Scientist: An arginine on one of the target's strands offers hydrogen bonds to our nanobody's CDR3 loop. The target is a DUF4440 domain-containing protein from Nocardia.

Its sequence is: MGNVAIMIDHDALVAEIRTLHDDLARWLGRPDSADGLERFEAQTHDEFSMVVMQGSVVTREQLLAGLRGAGNSVPGLTIDIVDIEVLHRSAECAVARFREVHHRPEGAAARLTTALLVPDAQGRNGLRWRSVHETAAGN

The starting nanobody is: QLQLVESGGGLVQAGGSMRLSCAASGTESLHLEGWHRQAPGKQRELVAKIYKGIPKYDDSVKGRFTISRDNTKNTVYLQMNSLKVEDTAVYYCAAMSIDRGVSFYWGQGTQVTVSS

A model of the two together, with the target as the first chain:
Amino acid sequence: MGNVAIMIDHDALVAEIRTLHDDLARWLGRPDSADGLERFEAQTHDEFSMVVMQGSVVTREQLLAGLRGAGNSVPGLTIDIVDIEVLHRSAECAVARFREVHHRPEGAAARLTTALLVPDAQGRNGLRWRSVHETAAGN
Amino acid sequence: QLQLVESGGGLVQAGGSMRLSCAASGTESLHLEGWHRQAPGKQRELVAKIYKGIPKYDDSVKGRFTISRDNTKNTVYLQMNSLKVEDTAVYYCAAMSIDRGVSFYWGQGTQVTVSS
């Protein structure tokens, strides 16, 4: 009797990438953005870490501590996710690359992000964010 | 690339004072600067932040700690007076830049130990 391996759903992955950044933008960009940070935090894997644009590794605790202090610090921020490319998708993990466009009243800036997500039945869209690597995007 | 380096930590008696410094190097303009601390077994917590020149403080340090910035040295300070044993923690400088999208920067941390 064999086991059925359930591949990470493509549409769930795309939805998770967009929703996480909407939550982040609401937290950073709005006063009284009630659950934005809480929803963001819930989606990070316990062992989450990321490489930030400065080239250093930031732990889950460091990221969340910074975010807790930054509520409504970027008024009007929105984050558009474009050009999502799914590099790998299996029952064990997904890897995606996408462009983040951070919009402010004063202008816009972009970055390229590679993300590793893993399945988790307790997570939104059945996923948790395991790791992120960000670089500055040209123009 | 923006880098943050903390200095000024060490051992101090309760009731004493200490000044922490965080030097920023790099070309990005900083939008938000702050100090956080993490005591053993606890979550990292915001202590003080400065946004567009306006300081804000956690209630536990209000009136005892002062955050300030020297723009000519690109340095943020935390003056800590009337220190208590409860202030013992690793203190981290943090900054946010928005020049190339929202980015957070952290220093390596500096230990502050307050003895009774």

Colleague: Every structure and binding effect I describe is computed, and none is measured. Numbering runs sequentially along each chain, without an antibody scheme. Each nanobody mutant is compared with the working design, the best so far.

Scientist: H31 in CDR1 hydrogen-bonds to the backbone of target S73. I wonder how H31V affects recognition.

Colleague: Predicted recognition improves, so this becomes the working design. Valine only grazes target S73, while framework Q38 and R44 gain hydrogen bonds to target E61. The benefit may come from a shift in how the nanobody sits.

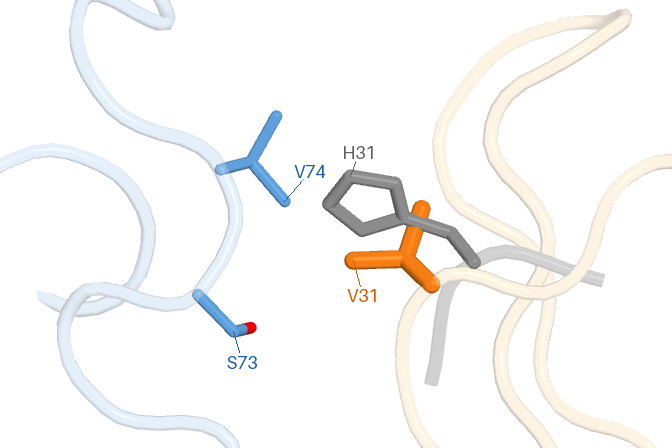
H31V beside target S73 and V74, with the old side chain gray, the new one orange and target residues blue. Throughout, dashed lines are the polar contacts of just the one model drawn; the discussion ignores those that don't recur across predictions.

Scientist: In CDR3, the G101 backbone hydrogen-bonds to that arginine, target R111, and Y105 rests against target Q54. Does G101H with Y105L favour binding or disfavour it?

Colleague: It strongly disfavours predicted binding, and no reliable pose emerges. Histidine may crowd the loop, or the tyrosine may be missed.

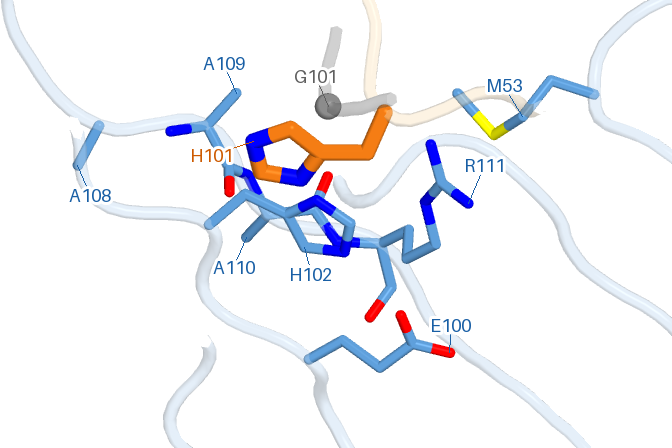
G101H laid onto the earlier design's pose, near target M53, H102 and R111.

Scientist: I98 in CDR3 lies against target V74 and R104. Is I98T good or bad for binding?

Colleague: Good, by prediction, and it carries forward. Threonine keeps both contacts and hydrogen-bonds to target R104, although binder G101 loses its bond to target R111. A small polar side chain probably suits the neighbouring arginine.

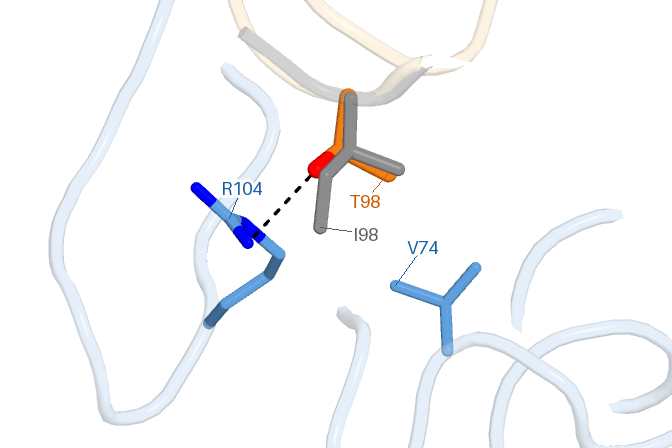
I98T beside target V74 and R104.

Scientist: S103 in CDR3 just brushes target M53 and R111. Is binding better after S103W, or not?

Colleague: No, it's predicted to be worse. Tryptophan contacts target V52, M53, R111, E134 and T135, but accommodating that bulk may cost more than the contacts return.

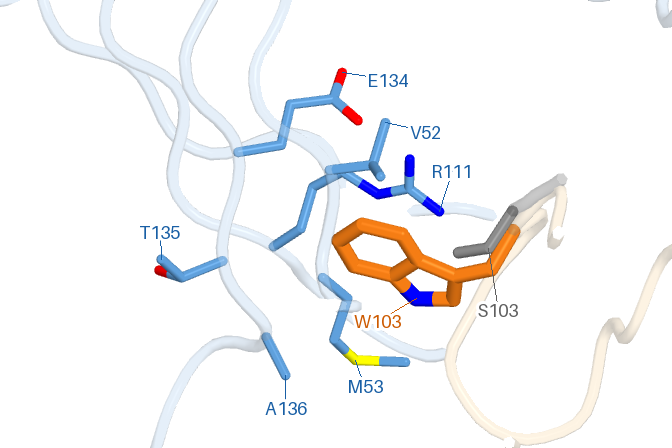
S103W among target V52, M53, R111, E134 and T135.

Scientist: K52 in CDR2 scarcely reaches target P75. True or false: K52I would outperform the working design.

Colleague: False, it is expected to bind far worse, and no dependable pose forms. The lysine's faint contact doesn't explain so large a loss.

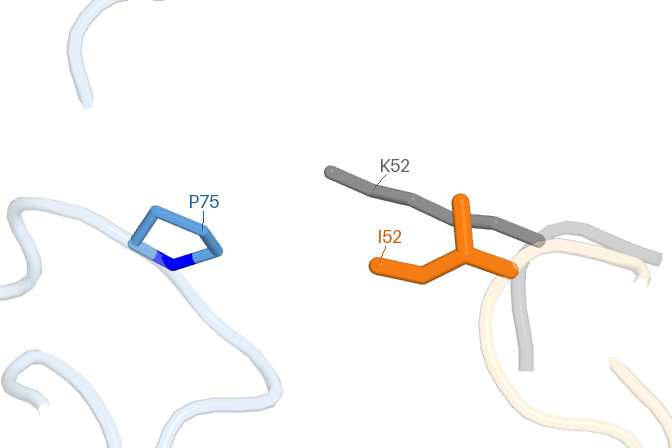
K52I laid onto the earlier design's pose, beside target P75.

Scientist: F104 in CDR3 covers target G66 and L67, on a helix, and A70 just beyond. What does F104I do to recognition?

Colleague: Modelled recognition looks essentially the same, so F104 stays. Isoleucine keeps the helix contacts but loses target A70, suggesting that an aromatic ring is dispensable here.

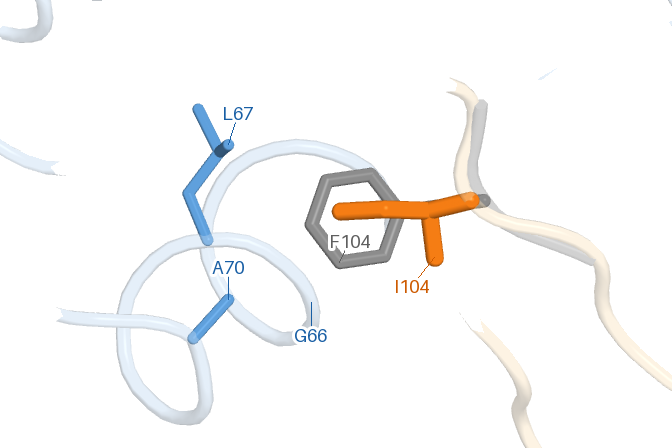
F104I beside target G66, L67 and A70.

Scientist: V102 in CDR3 nestles against target L28, L77 and H102, and its backbone hydrogen-bonds to target H102 and R111. Does V102Q favour binding or disfavour it?

Colleague: It heavily disfavours computed binding, leaving no trustworthy pose. A longer, polar side chain probably fits badly in this largely hydrophobic pocket, which could also unsettle the backbone bonds.

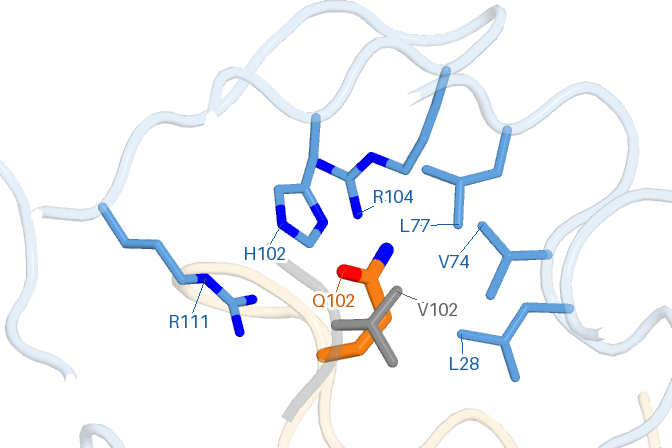
V102Q among target L28, V74, L77, H102 and R111.

Scientist: Y51 in CDR2 touches target S73 and hydrogen-bonds to its backbone, while Y105 meets target Q54. Good or bad for binding: Y51M with Y105R?

Colleague: Very bad, the prediction says, and the pose is uncertain. Methionine lacks tyrosine's hydrogen-bond donor and arginine lacks its ring, so either could be responsible.

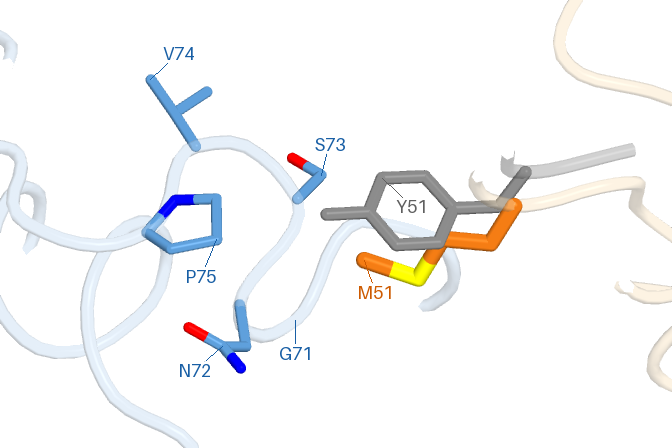
Y51M beside the target stretch from G71 to P75.

Scientist: Y51L changes that same partner of target S73, and F104Y changes the ring over target G66, L67 and A70. Is binding better after both?

Colleague: No, it's predicted to be far worse. Leucine touches target S73 without the hydrogen bond, and the new tyrosine keeps only target G66. The lost bond, a hydroxyl on a nonpolar patch, or both may be the cause.

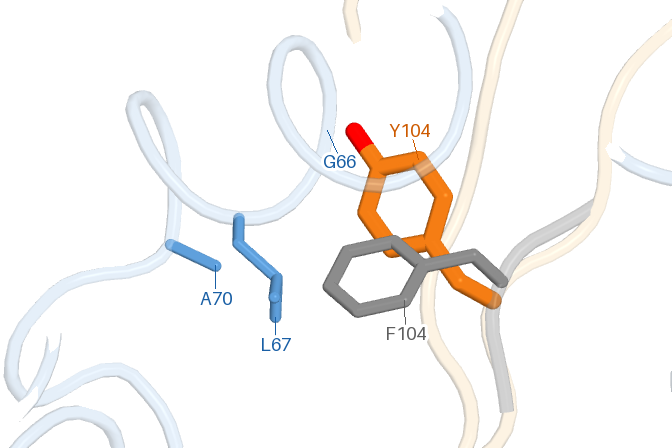
F104Y beside target G66, L67 and A70.

Scientist: Return to S103, skimming target M53 and R111, and Y105, against target Q54. True or false: S103W with Y105S would beat the working design.

Colleague: False, its modelled binding falls far short. Tryptophan contacts target M53 and Q54, and serine hydrogen-bonds to that glutamine. Since S103W alone costs less, losing the tyrosine probably adds to the damage.

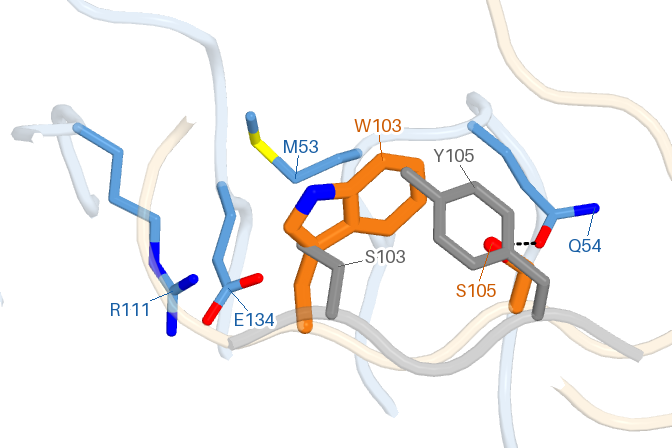
S103W and Y105S near target M53, Q54, R111 and E134.

Scientist: K56 in CDR2 has no lasting target contact, and R100 in CDR3 leans on target M53. Can you help me understand how K56Y with R100D affects recognition?

Colleague: Predicted recognition is about the same, and neither is kept. Tyrosine makes no stable contact either, and aspartate still meets target M53. That contact seems not to need a positive charge.

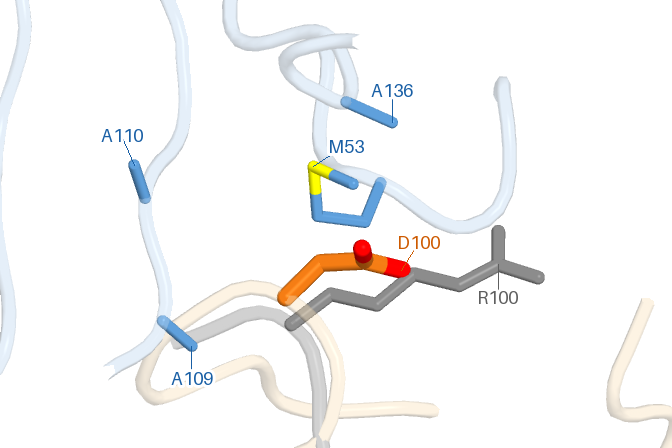
R100D near target M53, A109, A110 and A136.

Scientist: R100 sits on target M53, and S103 lightly touches target M53 and R111. Does R100D with S103D favour binding or disfavour it?

Colleague: It sharply disfavours predicted binding. D100 makes a backbone hydrogen bond to target R111, and D103 forms a salt bridge with it, but also approaches target E134. Repulsion there is plausible, as is too much negative charge from the two aspartates together.

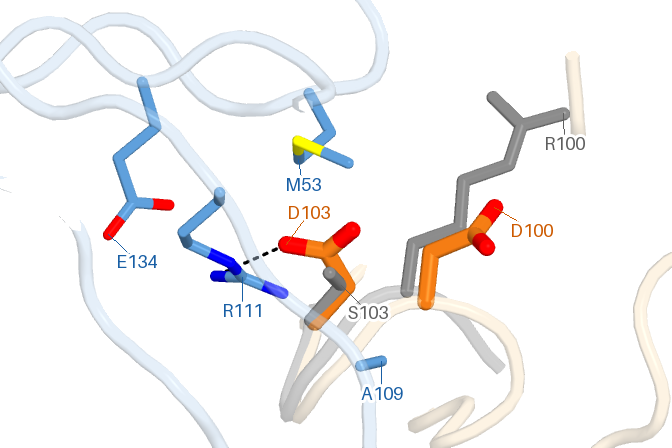
R100D and S103D near target M53, A109, R111 and E134.

Scientist: R100A shortens that partner of target M53, and F104I removes the ring from target G66, L67 and A70. Is the pair good or bad for binding?

Colleague: Neither, as computed, so the working design stands. Alanine only skims target M53 and nearby residues, while isoleucine holds target G66 and L67. The long arginine again looks replaceable.

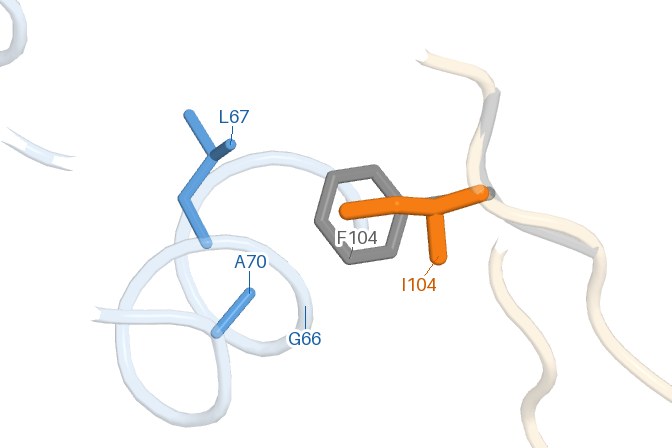
F104I against target G66, L67 and A70.

Scientist: Y105 rests on target Q54. Is binding better after Y105N alone, or not?

Colleague: No, it's expected to be worse. Asparagine still touches target Q54, but binder F104 loses target L67. The tyrosine may help position its neighbour, which would fit the poor results of the paired substitutions that remove it.

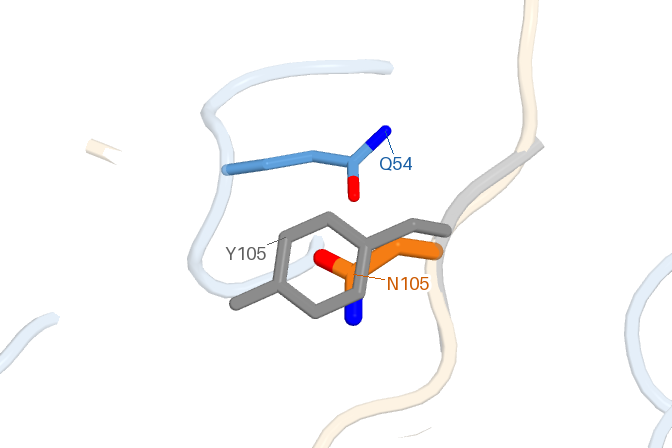
Y105N beside target Q54.

Scientist: Y51 hydrogen-bonds to the backbone of target S73, and M96 in CDR3 touches target V74. True or false: Y51H with M96V would outperform the working design.

Colleague: True, it's predicted to bind better, and both carry forward. Histidine keeps the bond and packing at target S73. V96 has no persistent contact, but binder V102 gains target V74 and binder L32 gains target S73. Smaller side chains may let the loops settle closer, though neither substitution can be credited alone.

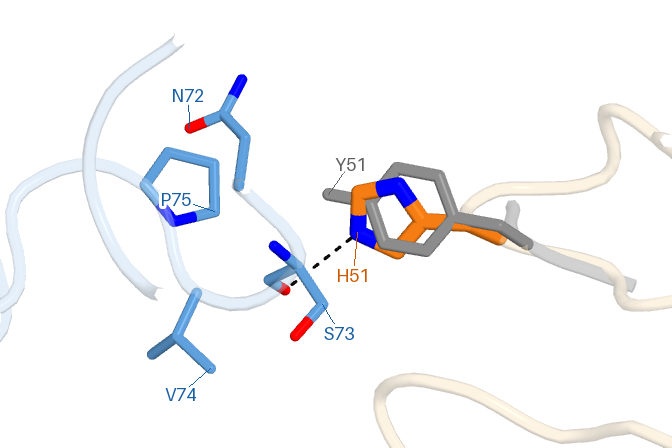
Y51H beside target N72, S73, V74 and P75.

Scientist: L32 in CDR1 now meets target A70 and S73, and R100 still touches target M53. I wonder what L32Y with R100G does to recognition.

Colleague: Modelled recognition suffers. Tyrosine lies on target G69 and A70, and glycine hardly reaches target M53. Binder T98 loses target V74 and binder V102 loses target L28, so added bulk or flexibility may displace CDR3.

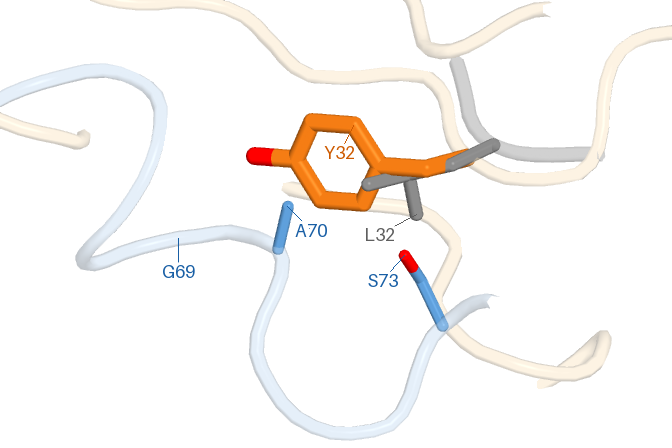
L32Y near target G69, A70 and S73.

Scientist: E33 in CDR1 makes no consistent target contact, while F104 covers target G66, L67 and A70. Does E33M with F104L favour binding or disfavour it?

Colleague: It favours predicted binding, and both are kept. Leucine contacts target G66 and L67, framework W106 gains target A65, and M33 finds no regular partner. Isoleucine touches the same helix residues and only ties, so these contacts don't settle which substitution helps.

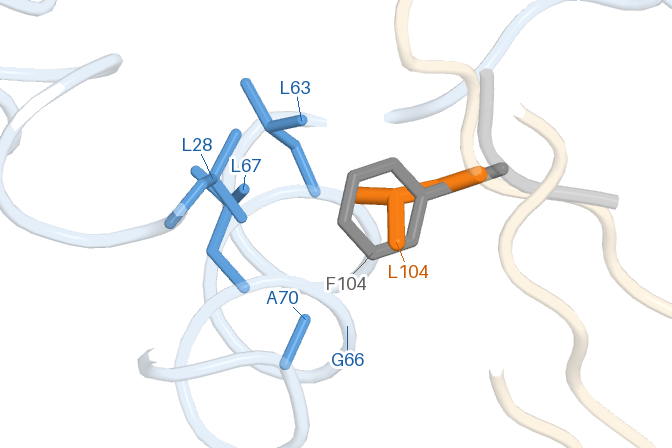
F104L among target L28, L63, G66, L67 and A70.

Scientist: Which design ranks highest overall?

Colleague: The one carrying H31V, E33M, Y51H, M96V, I98T and F104L. It is predicted to bind far better than the start, with a confidently modelled interface.

Its sequence is: QLQLVESGGGLVQAGGSMRLSCAASGTESLVLMGWHRQAPGKQRELVAKIHKGIPKYDDSVKGRFTISRDNTKNTVYLQMNSLKVEDTAVYYCAAVSTDRGVSLYWGQGTQVTVSS

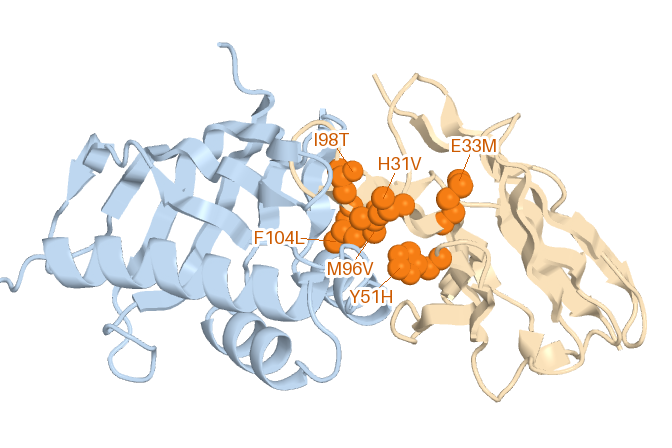
The whole final complex, with the target pale blue, the binder pale orange and side chains that differ from the start as orange spheres.

Scientist: So what does this target want from a binder?

Colleague: The predictions favour an interface centred on CDR3. Compact, hydrophobic V102 sits among target L28, V74 and L77, with its backbone bonded to target H102 and R111. Small, polar T98 and S103 hydrogen-bond to target R104 and R111 respectively. A nonpolar residue at binder position 104 joins framework W106 on the target helix, and Y105 covers target Q54. In CDR2, they favour a hydrogen-bond donor at position 51 for the backbone of target S73.

They argue against glutamine at binder position 102, tryptophan at 103, isoleucine at 52 and replacing Y105. Histidine at 101, aspartate at 103 and tyrosine at 32 or 104 are also suspect, though each appears only alongside another substitution.